Changing a minibinder against a DUF943 protein, residue by residue

The starting design was a 68-residue minibinder with three helices, modelled with its third helix lying across the strands of a DUF943 family protein from Winslowiella. Every structure and binding outcome described here was predicted computationally, not measured.

Target sequence, possibly one domain of the protein: MKRSGKAILSACVLLTAACYFWNLRPVNIIGVHYKNDFSYVIVDHLPFTDRAKVKWWLDHQDEFREKYHIPAPSASGNFDVSVWAAGKGYLNYEKNYKQDLLCFSDMESKDNCIEKNLLLTIKKIPEQRIYFVIGFHDSVYELDNDNGLIRVQ

Starting binder: MEVTEELIEKAERMFRRFYRDGDDRPFTEEEKRAMREALAAFRAGRLRGYPKLLGMFLMLEGLYRQSQ

Folding the sequences together gives this model.
């Protein structure tokens, strides 16, 4: 293996290890916000892969139900739970008004906005399955009774 | 969610934003008909073979409900 090939291989091993430990880190919930049947969960990070993001939600859904009362379905059974990366944290809209920010009216502080780094949405539409949307609409998954998590093709 | 002219207009705006980089060209009548058919398919759960379009309409449904 040429010297450049050994350096490239070593970098790949280190990157793989870093990604692995990143995915093992506990997710910290920075904030939770509500508007009707929409719930917004602000986290420091989620695991990298689509399936690991959905698995994280499935593994913690009892905690969300019991501690945060999420999902909060409408009378028709609709709900929308979106999970966002905190990024730089809560920002002041007036100091950043040219940025496309998501702002929360249920906070007392003027630092009540975040950058729009959408990681995952858990969504229920009546008469349909629960959908898991990665990012804004990069990939869609659904939960099948027999086969677990299925990527919508 | 009812397929109304308001919803169709919101769908057109979202489509322009995500697929035409915000180009404000009005939809032709053929494009409006296609959008109505796609929204009907979404409501019927028939977009499972079109994941990017399904994802867009899932986002649209949320935005539409927030505006109500």
């Amino acid at each position: 293996m040429k010297r450049s090939g050994k350096a490239i291989l070593s970098a790949c091993v280190l990157l793989t290890a870093a990604c692995y430990f990143w995915n093992l880190r506990p997710v910290n919930i920075i904030g939770v916000h509500y508007k009707n049947d929409f719930s917004y969960v602000i986290v420091d990070h989620l695991p990298f892969t689509d399936r690991a993001k959905v698995k994280w939600w499935l593994d913690h859904q009892d905690e969300f139900r019991e501690k945060y009362h999420i999902p909060a379905p409408s009378a028709s059974g609709n709900f929308d739970v979106s999970v966002w990366a905190a990024g730089k944290g809560y920002l002041n809209y007036e100091k950043n008004y040219k940025q496309d920010l998501l702002c929360f009216s249920d906070m007392e502080s003027k630092d009540n906005c975040i950058e729009k780094n959408l990681l995952l949405t858990i969504k229920k539409i009546p008469e349909q399955r629960i959908y898991f949307v990665i990012g804004f609409h990069d990939s869609v998954y659904e939960l099948d009774n027999d086969n677990g998590l299925i990527r919508v093709q | 969610m009812e397929v109304t002219e308001e919803l169709i207009e919101k769908a057109e705006r979202m489509f322009r934003r995500f697929y035409r980089d915000g180009d404000d060209r009005p939809f032709t009548e053929e494009e409006k008909r296609a959008m109505r058919e796609a929204l009907a398919a979404f409501r019927a759960g028939r977009l499972r073979g079109y994941p990017k379009l399904l994802g867009m309409f899932l986002m649209l449904e949320g935005l539409y409900r927030q505006s109500q």

On that third helix, binder L54 and L58 rested on a largely nonpolar patch that included target Y131, V133, V140 and V152. Further along, binder E61 and R65 formed salt bridges with target K123 and D37. The other helices contributed at the edges, with binder F18 against target H137 and binder F42 against target I125.

The first mutant changed F to L at position 42 and E to L at position 61. Both old residues lay against target I125, and E61 also paired with target K123. With these replacements in place, the binder was predicted to underperform the starting design. The model could not place it reliably. Leucine cannot form a salt bridge and offers less surface than phenylalanine, so either change may have been costly.

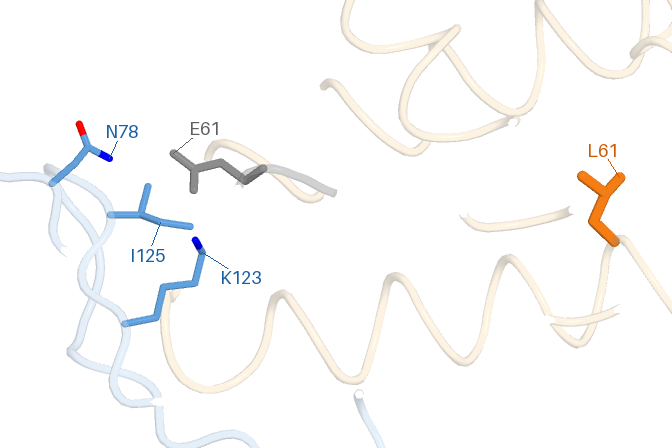
E to L at position 61, overlaid on the earlier pose near target N78, K123 and I125, with the old side chain gray, the new one orange and the target's residues blue. The close-ups each come from a single predicted structure, whose polar contacts are dashed; the text counts only contacts that most of the models share.

The next mutant changed R to Y at position 48 and R to H at position 65. Loop residue R48 paired with target E142, while R65 paired with target D37 and touched F38 and N78. With this pair, the binder likely ranked below the starting design in predicted binding. Its placement was uncertain, plausibly because neither new side chain supplies arginine's long reach and dependable positive charge.

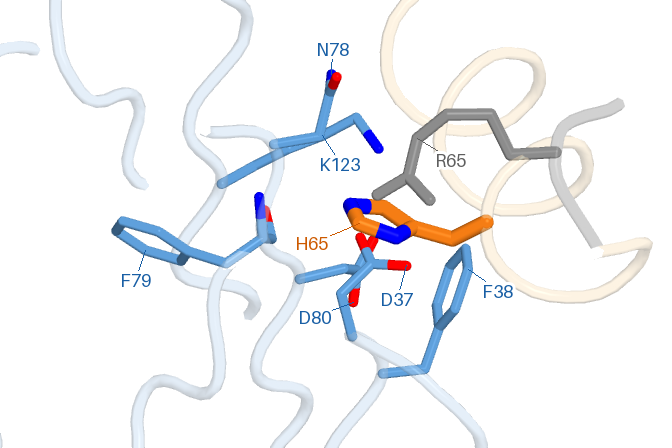
R to H at position 65, overlaid on the earlier pose among target D37, F38, N78, F79, D80 and K123.

Then came K to R at position 32 and L to Y at position 63, in the second and third helices. Neither old residue touched the target consistently. In the presence of these replacements, predicted binding appeared enhanced, and both were kept in what became the best design so far. The new residues made no lasting contact either, leaving the gain unexplained and the credit undivided.

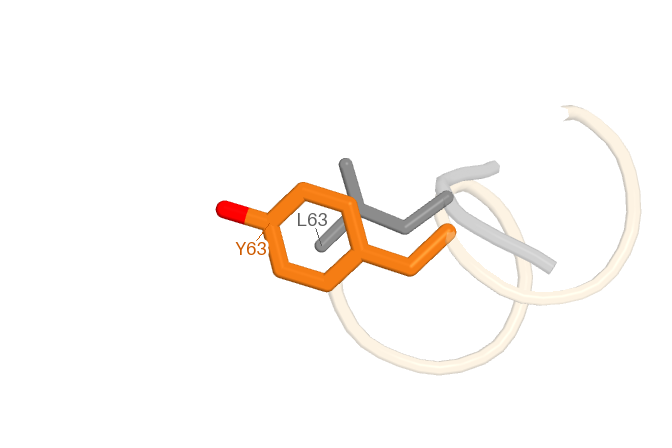
L to Y at position 63, with no target residue near enough to show.

Another mutant combined Y to L at position 50 with L to Y at position 54. Binder Y50 grazed target Q153, and L54 sat on target Y131, V140 and V152. The prediction for this pair read as a probable loss in affinity. L50 fell out of contact, and Y54 traded V140 for Q153. New backbone hydrogen bonds, including one from binder G55 to target Q153, evidently did not compensate. Tyrosine may have fitted the patch less well than leucine, or the loop may have missed its own tyrosine.

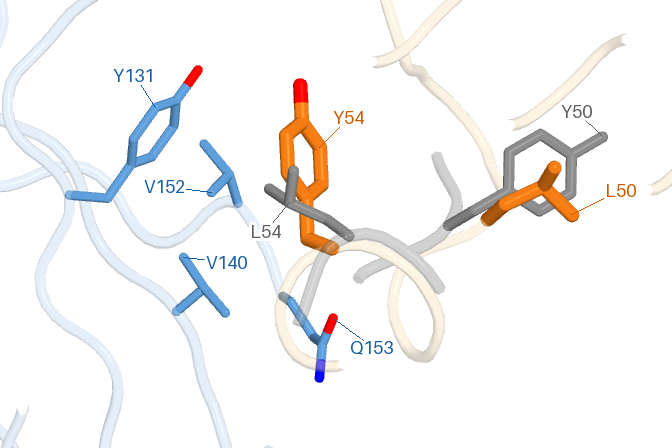
L to Y at position 54 and Y to L at position 50, with target Y131, V140, V152 and Q153.

Next was M to L at position 56, a third-helix residue that only brushed target H137. Modified this way, the binder saw its computed affinity fall steeply, and no dependable pose emerged. So light a contact hardly explains the drop, though branched leucine may have fitted poorly where flexible methionine could adapt.

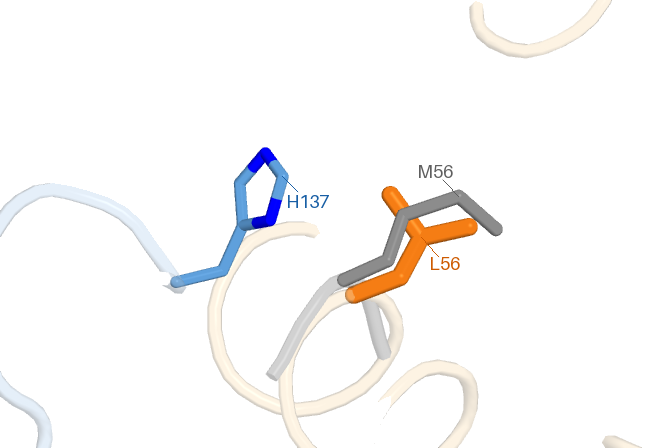
M to L at position 56, beside target H137.

The following mutant changed G to F at position 55 and R to Y at position 65. Binder G55 skimmed target H137 and V140, and R65 held the salt bridge to target D37. With these in place, the binder was predicted to underperform the best design so far by a wide margin, with no settled position on the target. A ring replacing glycine could have wedged the helix away, and tyrosine gave up the charge pairing.

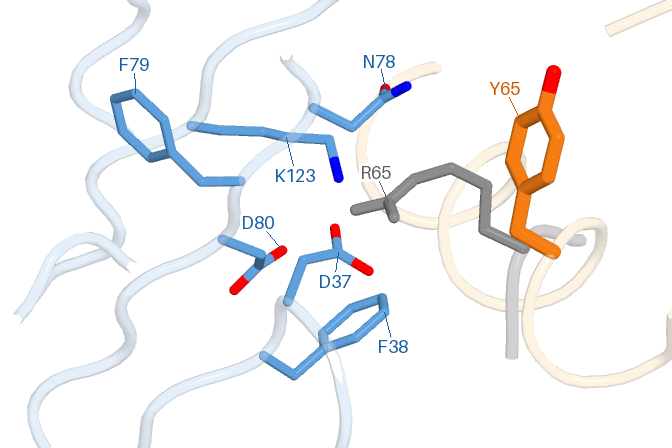
R to Y at position 65, superposed on the earlier pose with target D37, F38, N78, F79, D80 and K123.

E to D at position 61 was then combined with R to P at position 65, altering the partners of target K123 and D37. This binder likely ranked far below the best design so far in predicted binding, and its pose was unreliable. Aspartate keeps the charge but has a shorter reach, while proline removes the charge and tends to disrupt helices. Either could have been responsible.

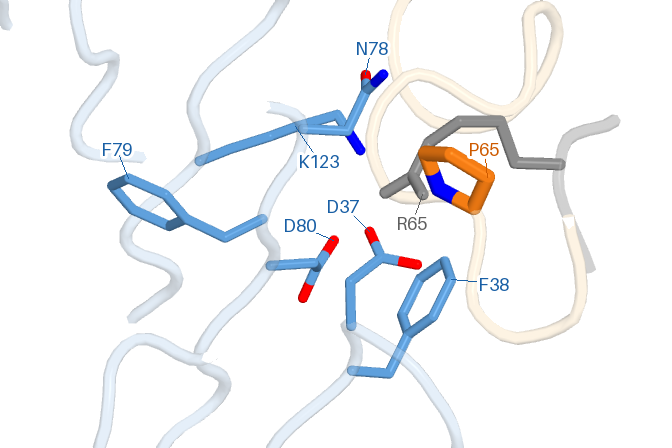
R to P at position 65, superposed on the earlier pose near target D37, F38, N78, F79, D80 and K123.

The next replacements were L to V at position 58 and Q to V at position 66. Binder L58 nestled among target K123, Y131 and V140, and Q66 leaned on target F38. In their presence, modelled binding appeared greatly diminished, and the model found no convincing arrangement. Valine is shorter than both residues and less comfortable in a helix, so packing and helix stability may both have suffered.

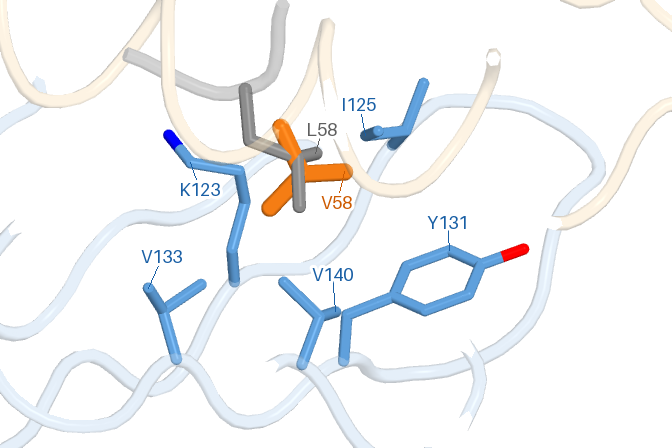
L to V at position 58, with target K123, I125, Y131, V133 and V140.

A single replacement followed, R to Q at position 48. In the best design so far, this arginine lay near the positively charged target R129. The computed verdict was a probable loss in affinity. Q48 rested against target Q128, and removing the apparent repulsion brought no net benefit. Arginine may have been useful for reaching target E142, as it did in the starting design, although that salt bridge was not evident just before this change.

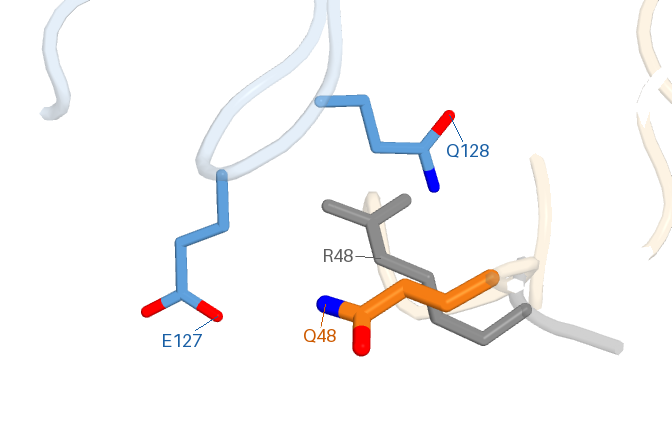
R to Q at position 48, with the old binder overlaid on the new pose near target E127 and Q128.

Another mutant carried R to Q at position 43 and Y to A at position 50. Binder R43 had a backbone-mediated hydrogen bond with target Q128, and Y50 just reached target Q153. With these changes, predicted affinity fell sharply, and the binder could not be positioned with confidence. Both mutants lacking Y50 fared worse, suggesting that its ring supported the loop, but each also carried a second replacement.

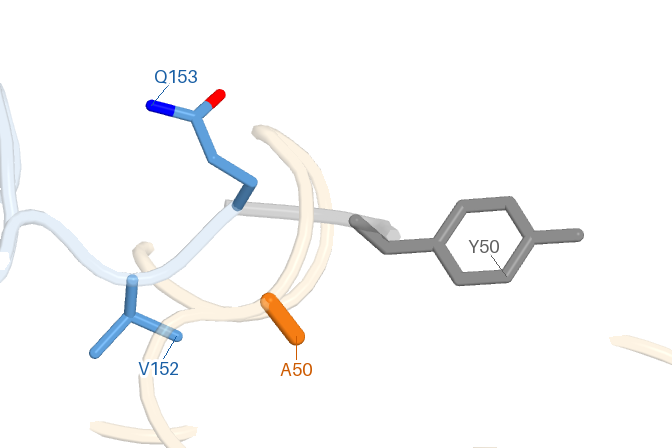
Y to A at position 50, overlaid on the earlier pose beside target V152 and Q153.

Then came A to R at position 41, a second-helix site without regular target contact. With R41 in place, the binder was predicted to outbind the best design so far, and the replacement was carried forward. The arginine itself stayed off the target, but binder L54 and G55 gained backbone hydrogen bonds to target Q153. The benefit was presumably indirect, perhaps a small adjustment in how the third helix sat.

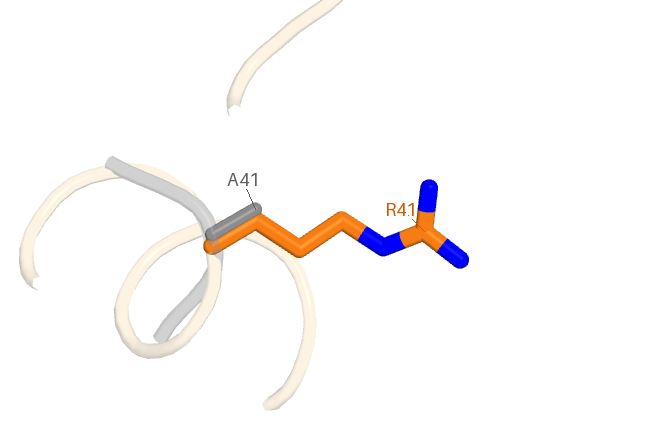
A to R at position 41, with no target residue close enough to appear.

The next mutant changed K to R at position 52, where the lysine lightly touched target Q153. The binder likely ranked alongside the best design so far in predicted binding, and the change was not adopted. Arginine kept both the charge and the glancing contact, which may explain the similarity.

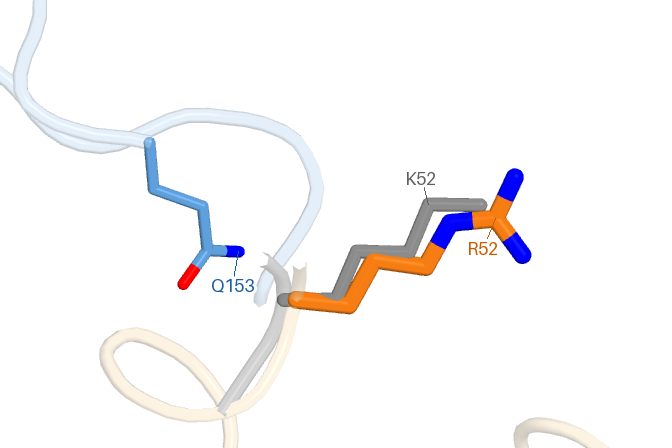
K to R at position 52, next to target Q153.

L to Y at position 39 altered a second-helix residue that had no persistent contact with the target. In its presence, computed binding appeared severely diminished. Y39 did not engage the target either, yet the binder adopted a different pose. The larger, more polar ring may have disturbed packing between the binder's own helices.

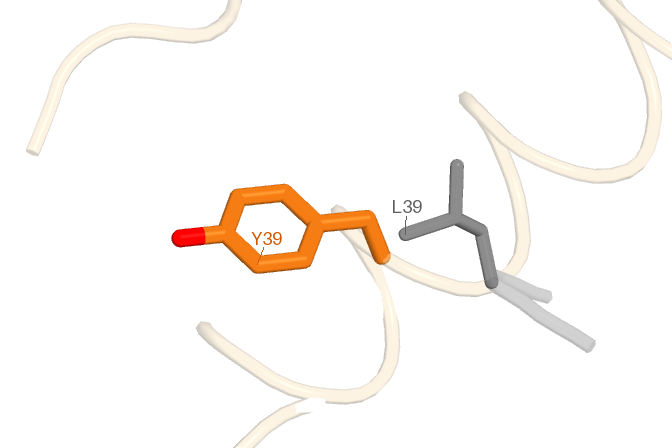
L to Y at position 39, with no target residue in range.

K to R at position 52 was then paired with G to A at position 55. Binder K52 grazed target Q153, and the G55 backbone hydrogen-bonded to that same residue. The prediction read as a large probable loss in affinity, with no trustworthy pose. Because R52 alone had been neutral, alanine was the likelier cause. Taken with the earlier phenylalanine, this suggested that position 55 had little room for even a methyl group.

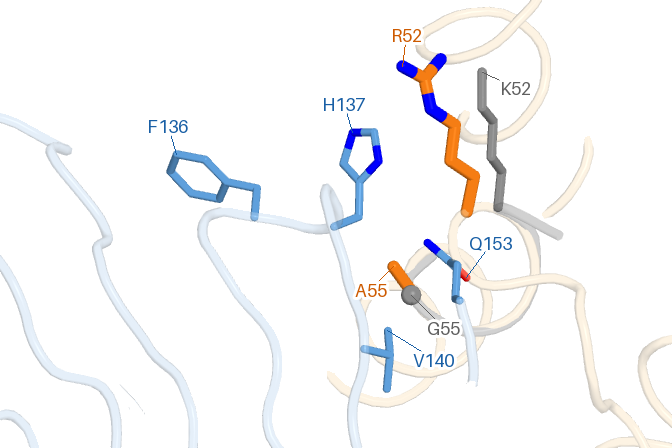
G to A at position 55 and K to R at position 52, overlaid on the earlier pose with target F136, H137, V140 and Q153.

Another mutant joined A to F at position 11 with K to R at position 52. Binder A11, in the first helix, had no sustained target contact, and K52 brushed target Q153. Through these replacements, predicted affinity rose greatly, and both entered the best design so far. F11 stayed off the target, but the pose shifted. Binder R52 now lay on target H137, binder F15 met target F136 and H137, and binder Y19 settled against F136, while binder F18 and Y19 left H137. Since R52 alone had changed little, F11 probably drove the shift from within the binder, possibly needing R52 to exploit it.

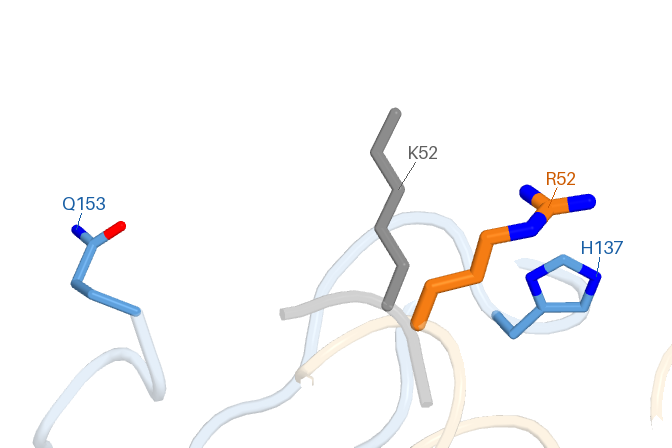
K to R at position 52, with target H137 and Q153.

L to Y at position 39 was tried again on this new background, where the leucine still made no regular target contact. With Y39 in place, the binder was predicted to fall far short of the best design so far, this time without a credible pose. The repeat supported a structural role for L39.

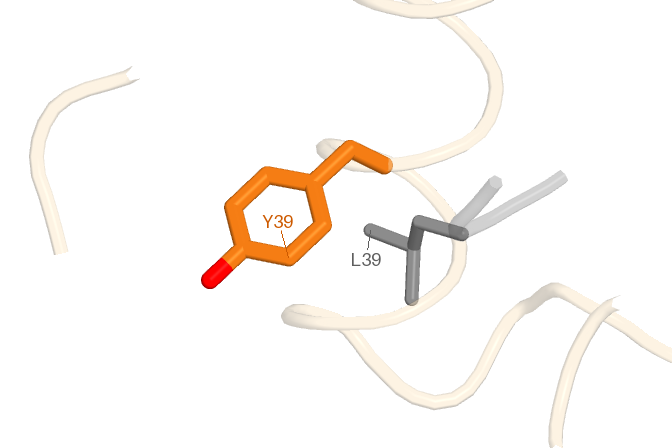
L to Y at position 39 on the updated binder, with no target residue near enough to draw.

The next mutant changed R to N at position 48 and R to I at position 52. Binder R48 now paired with target E142, and R52 lay on target H137. The binder likely ranked far below the best design so far in predicted binding, and its placement was doubtful. Short, neutral asparagine cannot make the salt bridge, and isoleucine may have covered the histidine poorly, but their effects could not be separated.

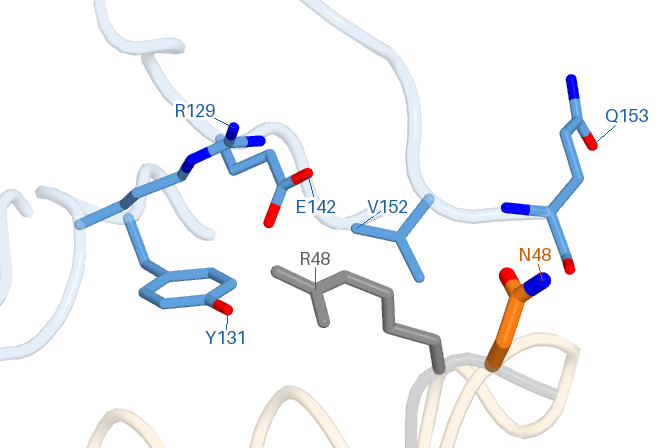
R to N at position 48, superposed on the earlier pose among target R129, Y131, E142, V152 and Q153.

R to K at position 20 came with T to S at position 28. Binder R20 skimmed target D100 and F136, while loop residue T28 had no stable target contact. In their presence, modelled binding appeared unaffected, and neither was kept. K20 still grazed D100 and S28 stayed clear, as might be expected of conservative changes at peripheral sites.

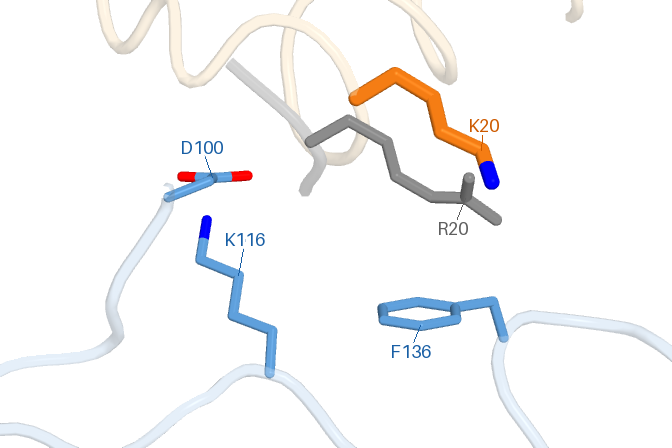
R to K at position 20, near target D100, K116 and F136.

The best design overall carried F11, R32, R41, R52 and Y63. It was predicted to bind far better than the starting design, with a confidently modelled interface in which binder Y63 now touched target F38.

Final binder: MEVTEELIEKFERMFRRFYRDGDDRPFTEEERRAMREALARFRAGRLRGYPRLLGMFLMLEGYYRQSQ

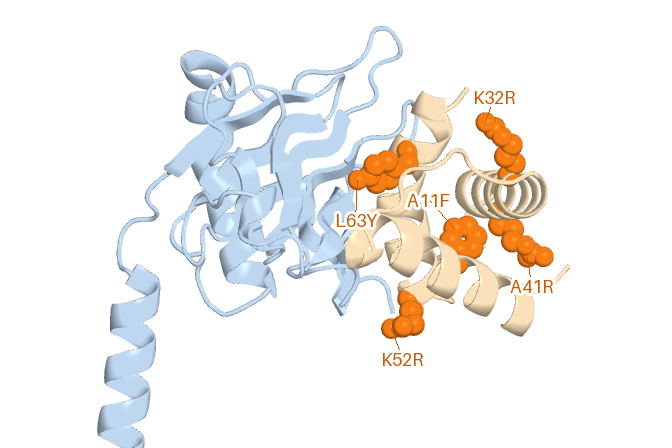
The whole final complex, with the target pale blue, the binder pale orange and the side chains that differ from the start as orange spheres.

For this target, the predictions favor a helix lying close against its strands. Leucines at binder positions 54 and 58 covered the patch formed by target Y131, V133, V140 and V152, with glycine at 55 apparently allowing the close approach. Aromatic residues flanked this center: binder F42 and F57 on target I125, and binder F15 and Y19 on target F136. Binder F15, R52 and M56 gathered around target H137.

At the rim, the predictions favor long charged side chains, with binder E61 facing target K123, R65 facing D37 and R48 facing E142, although only position 48 was changed alone. They argue against adding a side chain at 55, putting leucine at 56 or tyrosine at 39, and, less directly, shortening L58 or removing Y50. Every predicted gain involved a position with no steady target contact at the time, so the models favor preserving the central contacts while exploring the residues that support them.